# Fitting a minibinder to a TfoX N-terminal domain

The surface covered by this binder was a patch of strands and loops, with aromatic and other nonpolar side chains lying among charged ones. It belonged to a TfoX N-terminal domain-containing protein from Gemmatimonadota. The binder was a helical minibinder of 90 residues. All structures and binding effects described here were predicted, and none was measured.

Target sequence: MERIRDALVRLGERGMREKGVFSGRGFLEGKSTFVIAWDDSIIAKMPPEAYEEALQRAGVVAFAPDGERPMSTWVVVSADVVADDPELAEWVALALRGVRSAPPAKARKGGAPAKSAPRGKRR

Starting binder: GPSPGERRRIRRLKRQISNVIHEIFGLLANIAIDDDEMPRADRRAVAAARAYIATVRHPTPDTERDLRAILAELRRVLAILRRIRAREQQ

This is the structural model for those sequences.
Amino acid sequence: MERIRDALVRLGERGMREKGVFSGRGFLEGKSTFVIAWDDSIIAKMPPEAYEEALQRAGVVAFAPDGERPMSTWVVVSADVVADDPELAEWVALALRGVRSAPPAKARKGGAPAKSAPRGKRR
Amino acid sequence: GPSPGERRRIRRLKRQISNVIHEIFGLLANIAIDDDEMPRADRRAVAAARAYIATVRHPTPDTERDLRAILAELRRVLAILRRIRAREQQ
């Protein structure tokens, strides 16, 4: 957790917003979380073009919030891979670059669900 | 063991639970409002959602009754988060 904050400071990013995400601590660019501290590992959202390559790296796996099915371009980068500060900073910078290059927030899922059944029941 | 019909219902419930957890994570990852900017009731709901999700992410009993209870609670959480997201975007 503090290591990601330190990495962001070294990248010139001070005072970035944080919030809890499940049991981890998420870091935000605007309204979007791009990296999450999770014990000694990190969960980072990859730019789409970097996702497949990231998964080929030893110690990097797709993040599955339910323990089974991968979600979007989120990856878990193991503690071993980010044990050194320079490696951590590179992964944090990649995720930060990805979130800054993403379409504006209004182009993402908004508060107007298109196909939701009433009261959330789905088939 | 469970009947064929019961096995089908359990698989459907597990799929529904997985879909709701994915949507909840997406909403939680994209709600950017600091706790002091959020109404107290909403802050408590978000905190309860985070705690509940932490307890159900790992494998749990596979009985139909337990899965229905989990899904119902996750749907309540999802509805709250959807309302928070909608207010944030106004």

At the start, the binder's first helix ran along the target loop spanning Phe63 to Met71, and its second helix lay against the target's Gly20 and Phe22. A script chose the swaps. Each mutant was built from, and compared with, the best design so far, called the incumbent.

## The two helices around the target's Phe22

The first mutant was F25W/R50E. The binder's Phe25 had nestled among the target's Val21, Phe22, Ile36, Phe63, Pro65, Met71 and Trp74, while Arg50, on the second helix, had hydrogen bonded to the target backbone at Gly20. The predicted effect was positive, and both swaps were kept.

The new Trp25 reached the target's Trp38 and Ile43 and gave up Val21, Ile36 and Trp74. Glu50 rested against the target's Phe22 and bonded to its backbone, and the binder's Asn30 gained a bond to the target backbone at Thr33. A larger ring may have filled the nonpolar patch better, though either swap could have been responsible.

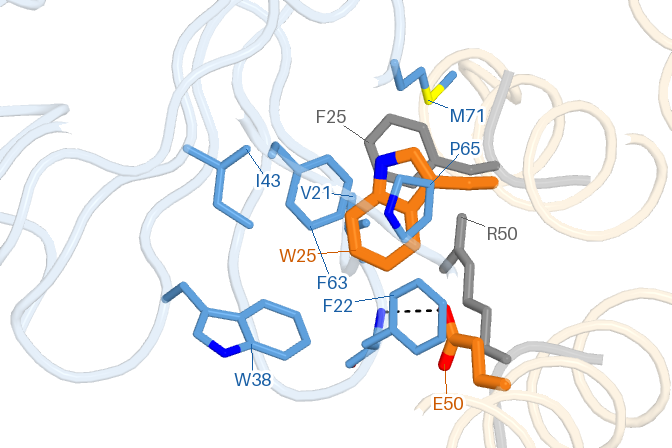
F25W/R50E, with old side chains in gray, new ones in orange, and target residues including Phe22, Trp38, Phe63 and Met71 in blue. In every panel, a dashed line is a polar contact in that particular model; some don't hold up in repeat predictions, and the text doesn't count them.

## Along the first helix

A29D changed a binder alanine whose backbone had hydrogen bonded to the target's Thr33. This mutant underperformed in silico. The aspartate only grazed its target neighbors, including Thr33 and Trp74, and the binder's Asn30 and Ile31 lost their bonds to the target. A carboxylate is costly to pull out of water, and here it apparently found no firm partner in return.

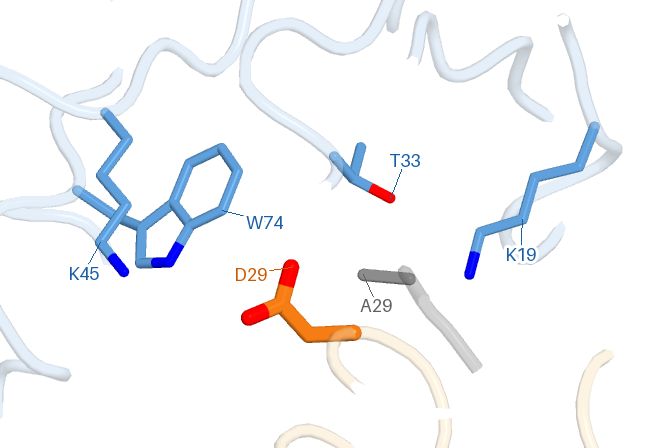
A29D beside the target's Lys19, Thr33, Lys45 and Trp74.

I21H/A29Y replaced the same alanine along with the binder's Ile21, which had leaned on the target's Pro65 and Asp66. Predicted binding was weaker, and the mutant could not be placed reliably on the target. Tyrosine may have been too bulky, or histidine too polar to stand in for isoleucine.

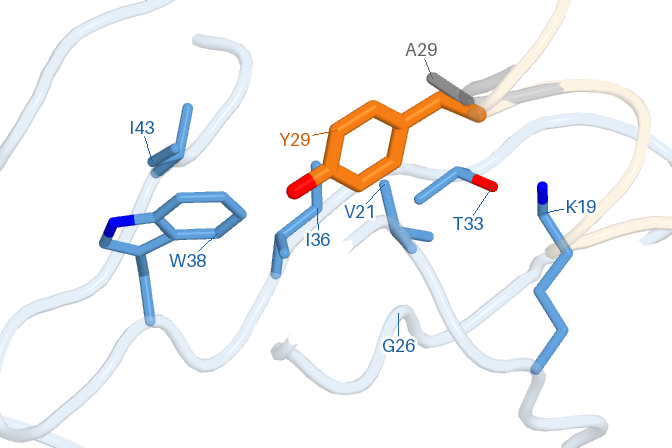
A29Y laid onto the earlier design's pose, near target residues including Val21, Thr33, Ile36 and Trp38.

In R15K/E50Q, the binder's Arg15 had made no lasting target contact, while its Glu50 had engaged the target's Phe22. The pair scored below the incumbent. Lys15 was equally detached and Gln50 kept the glutamate's contacts, although the binder's Asn30 lost its bond to the target's Thr33. The contacts at the swapped positions did not explain the result.

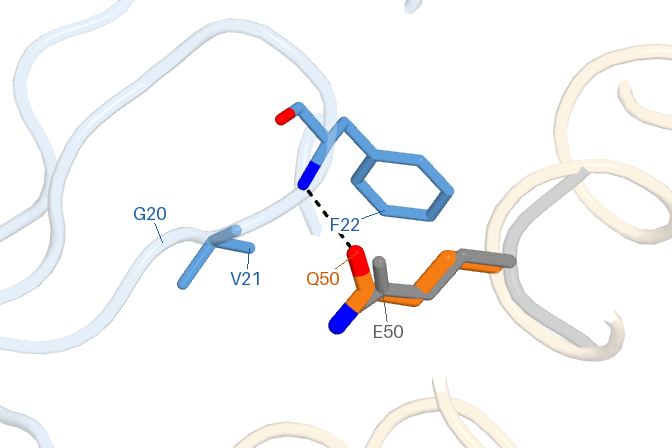
E50Q with the target's Gly20, Val21 and Phe22, the old binder laid onto the new pose.

N19R/I21K altered two binder residues facing one target loop: Asn19 had hydrogen bonded to that loop's Arg69, and Ile21 had covered its Pro65 and Asp66. The predicted effect was strongly negative, and no dependable binding arrangement emerged. Plausibly the two arginines repelled each other, or lysine made a poor cover for the proline ring.

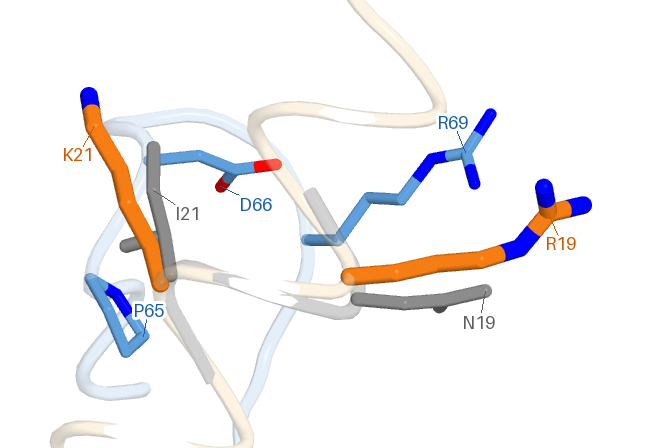
N19R/I21K with the target's Pro65, Asp66 and Arg69.

H22L replaced the binder's His22, which had sat against the target's Pro65, Arg69 and Met71 and hydrogen bonded to the backbone of Arg69. The swap was predicted to impair binding greatly, and it left the binder's position uncertain. Leucine offers nonpolar bulk but neither a flat ring nor a side-chain hydrogen bond, so bulk alone was probably insufficient here.

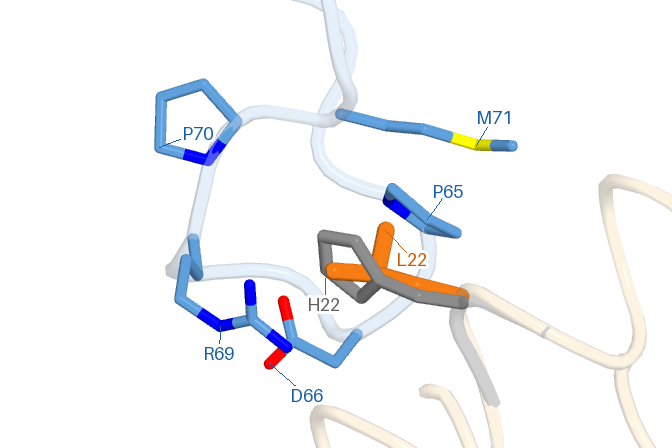
H22L laid onto the earlier design's pose, beside the target's Pro65, Asp66, Arg69, Pro70 and Met71.

H22R/N30E changed that histidine together with the binder's Asn30, which had bonded to the target backbone at Thr33. The mutant scored below the incumbent, with no trustworthy pose from which to read contacts. Arginine can donate hydrogen bonds, but its length and charge may have sat badly beside the target's Arg69. The glutamate could also have contributed.

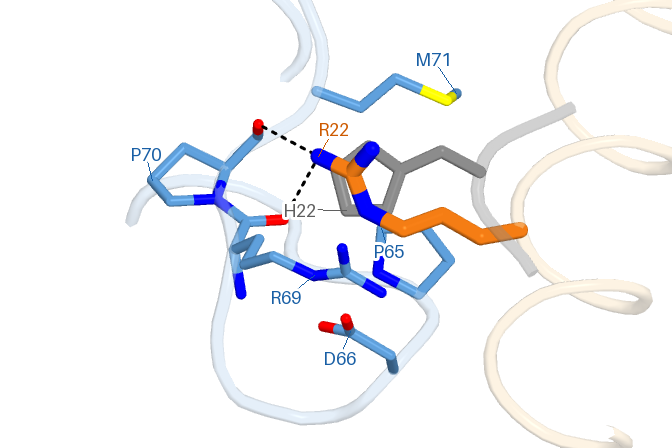
H22R among the target's Pro65, Asp66, Arg69, Pro70 and Met71.

I21L/H22Y swapped two binder neighbors that had both touched the target's Pro65. Predicted binding was weaker, and the geometry of the complex was unresolved. Although leucine stayed nonpolar and tyrosine stayed aromatic, the altered branching or the longer ring may have spoiled a close fit to the loop.

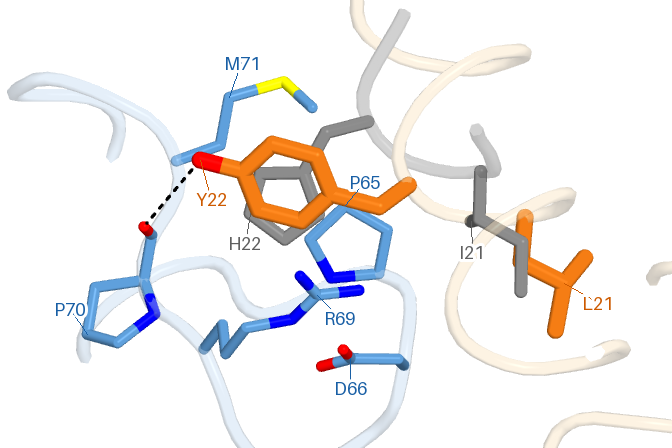
I21L/H22Y with target loop residues including Pro65, Arg69 and Met71.

A29V added two methyl groups to the binder's Ala29, whose only contact had been a backbone hydrogen bond to the target's Thr33. It outperformed the incumbent in silico by a wide margin and took its place.

Val29 fitted against the target's Thr33 and Trp74 and made a backbone-to-backbone bond with Thr33. The binder's Trp25 regained the target's Val21, and its Asp34 engaged the target's Lys19 and Gly20, although its Asn30 and Glu50 each lost a bond to the target backbone. Valine probably filled space that alanine left empty, without the charge of aspartate or the bulk of tyrosine.

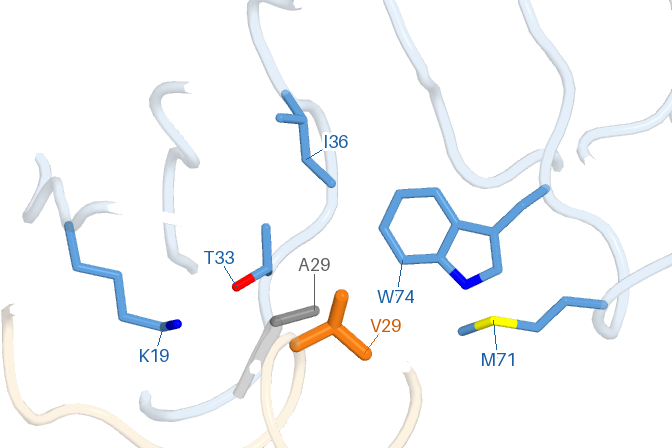
A29V with the target's Lys19, Thr33, Ile36, Met71 and Trp74.

## The connecting loop and its flanking helices

I33A/E50R shortened a binder loop residue that had only brushed the target's Lys19, and restored the original arginine at position 50. By then, Glu50 had been touching the target's Phe22 and hydrogen bonding to both the side chain and backbone of its Ser23. Predicted binding was much weaker, with no clear placement of the binder. Losing the serine bonds was a plausible cause, since an arginine side chain cannot accept hydrogen bonds as glutamate does, but the alanine may also have loosened the loop.

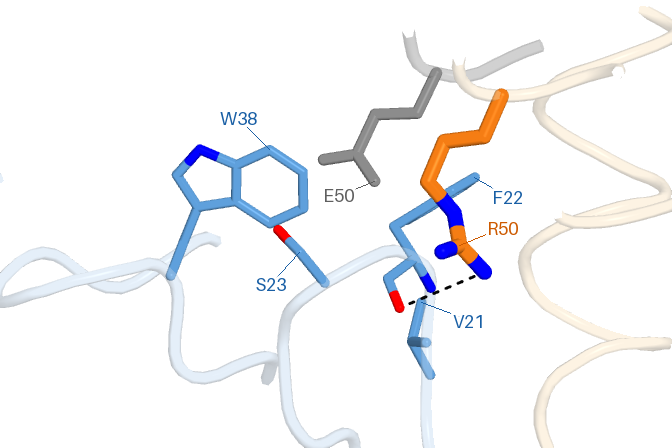
E50R with the target's Val21, Phe22, Ser23 and Trp38.

N19D/I53L changed the binder's Asn19, a hydrogen-bond partner of the target's Arg69, and its Ile53, which had pressed on the target's Phe22. The mutant scored far below the incumbent. Asp19 formed a salt bridge with Arg69 and Leu53 still met Phe22, yet the binder shifted, and its Ile21, Val29 and Asp34 each lost a contact. An attractive local pairing apparently could not make up for a poorer overall fit.

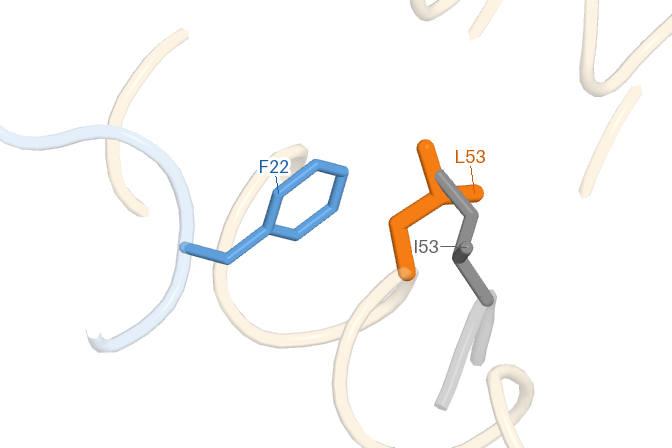
I53L beside the target's Phe22, the old binder laid onto the new pose.

H22G removed the binder side chain that had touched the target's Pro65, Asp66, Arg69 and Met71 and hydrogen bonded to Arg69. The predicted effect was large and negative, and no convincing complex was modelled. Glycine could supply neither the packing nor the polar ring, and its flexibility may also have weakened the helix.

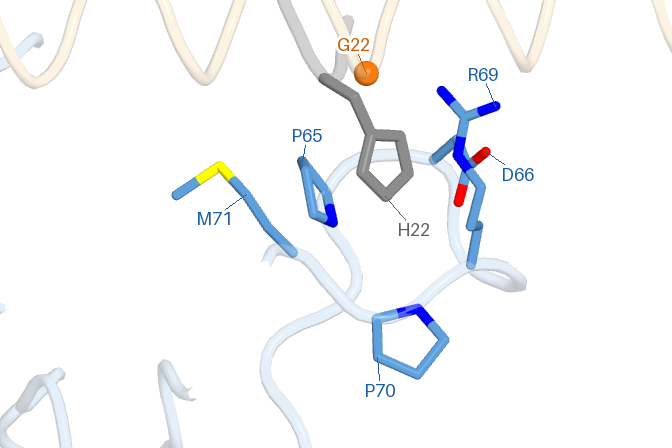
H22G with the target's Pro65, Asp66, Arg69, Pro70 and Met71.

In I24N/D35S, the binder's Ile24 had rested on the target's Phe22, while Asp35, in the binder's loop, had skimmed the target's Gly20 and Phe22. The pair was predicted to impair binding. The binder adopted a different pose, with Ser35 bonded to the target's Lys19 and Asn24 lacking a consistent partner. Removing nonpolar cover from Phe22 may have encouraged the move.

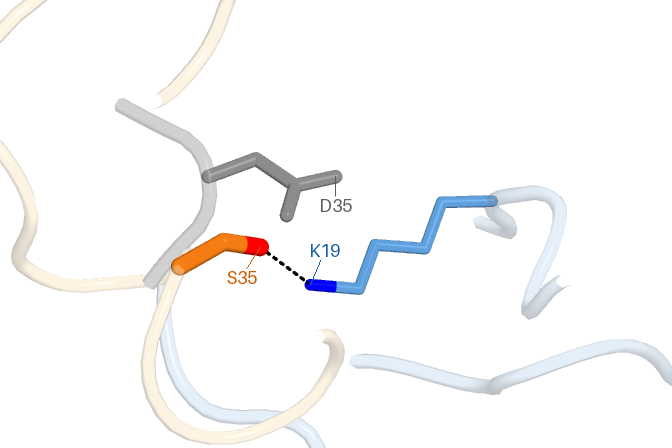
D35S beside the target's Lys19, the old binder laid onto the new pose.

## The rim of the interface

D35P/Q89D combined a swap at that lightly engaged aspartate with one at Gln89, on the binder's third helix, which had held no stable target contact. Predicted binding was stronger, and this mutant became the incumbent.

Pro35 settled against the target's Gly20, while Asp89 formed a salt bridge with the target's Lys31 and touched its Lys106. The binder's Asn30 and Ala32 gained contacts with the target's Ser32 and Lys31, respectively, though Val29 gave up a bond to Thr33. Proline may have stiffened the loop, and aspartate may have suited the nearby lysines, but their contributions could not be separated.

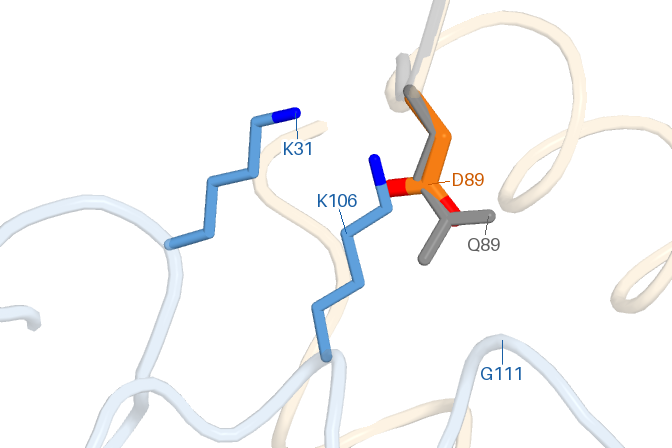
Q89D with the target's Lys31, Lys106 and Gly111, the old binder laid onto the new pose.

N30D/E88D altered the binder's Asn30, bonded to the target's Ser32, and its Glu88, whose backbone had bonded to the target's Lys31. It underperformed in silico. Asp30 bonded through its backbone to the target's Lys19 instead, and Asp88 fell out of regular contact. The binder's Val29 also lost its backbone pairing with the target's Thr33, and its Asp34 lost a salt bridge to the target's Arg25. These modest swaps seemed to disturb the surrounding polar network.

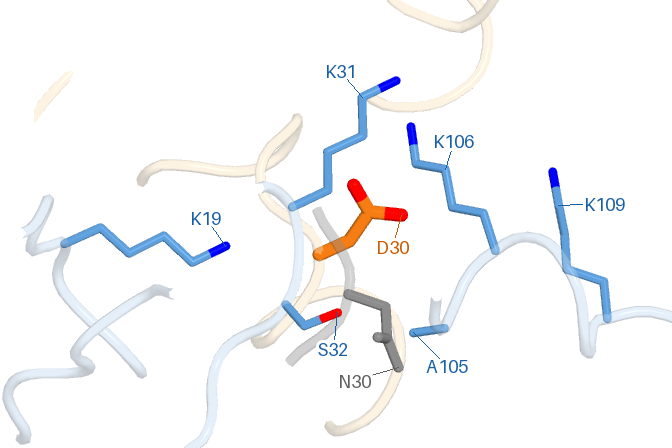
N30D near target residues including Lys19, Lys31, Ser32 and Lys106.

I31V/I53N changed the binder's Ile31, whose backbone had bonded to the target's Lys19, and its Ile53, which had lain against the target's Phe22. The mutant was predicted to impair binding severely. Val31 kept the backbone bond, but Asn53 left Phe22 and made only glancing contact with the target's Asp66. The pose shifted, bringing the binder's Asp42 and Ala45 onto Phe22 and breaking contacts along the binder's loop. Polar asparagine was probably a poor partner for that ring, though neither swap was tested alone.

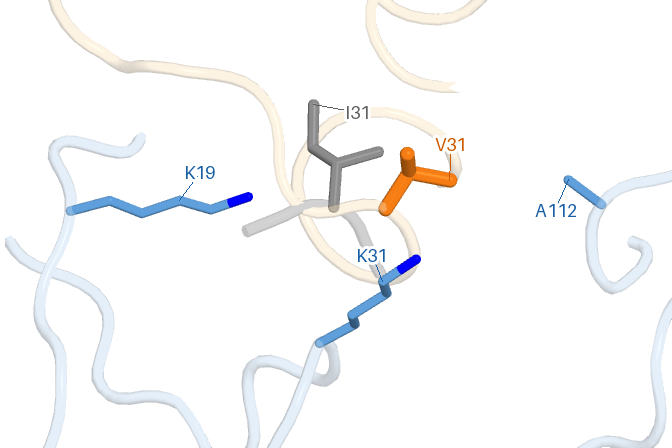
I31V with the target's Lys19, Lys31 and Ala112.

R12Q removed a positive charge from the first helix, where the binder's Arg12 had lacked a persistent target partner. Predicted binding was essentially unchanged, and the incumbent stayed. Gln12 found no partner either. The salt bridge between the binder's Asp89 and the target's Lys31 disappeared, suggesting that it was not essential.

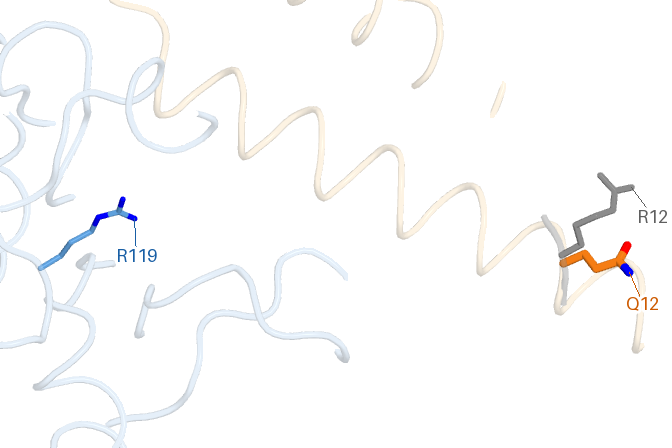
R12Q with the target's Arg119.

## The interface as a whole

The best design carried F25W/A29V/D35P/R50E/Q89D. Its predicted binding was much stronger than that of the starting design, and its interface was modelled with confidence.

Final binder: GPSPGERRRIRRLKRQISNVIHEIWGLLVNIAIDPDEMPRADRRAVAAAEAYIATVRHPTPDTERDLRAILAELRRVLAILRRIRAREDQ

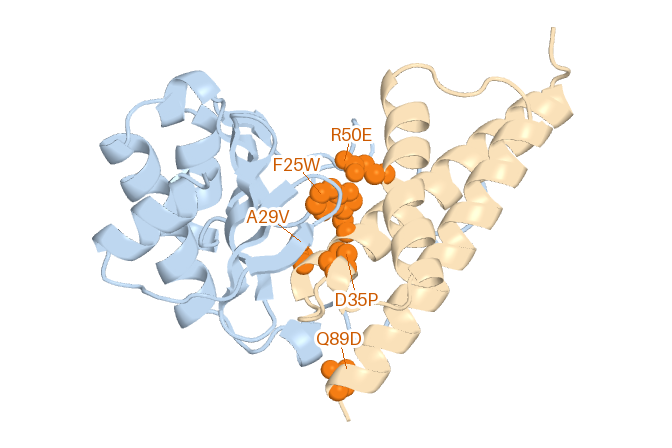
The whole final complex, with the target in pale blue, the binder in pale orange, and side chains that differ from the start as orange spheres.

On the binder's first helix, the predictions favored histidine at 22, packing and hydrogen bonding around the target's Arg69, and a compact nonpolar valine at 29 against the target's Thr33 and Trp74. These preferences were the clearest, because single swaps supported them. Between the two, a large aromatic at 25 covered the target's nonpolar patch, while Ser18, Asn19 and Ile21 of the binder held the target loop from Pro65 to Arg69.

Paired swaps gave more tentative guidance. They favored nonpolar cover for the target's Phe22, notably isoleucine at binder position 53, and glutamate at 50 to bond with the target's Ser23. Proline at 35 and aspartate at 89 were favored together.

The predictions argued against replacing the binder's His22, placing a negative charge or a large ring at 29, making 21, 24 or 53 polar, and introducing charge at 19 or 30. They favored side chains that added close packing while preserving the binder's pose and its backbone bonds to the target's Lys19 and Thr33.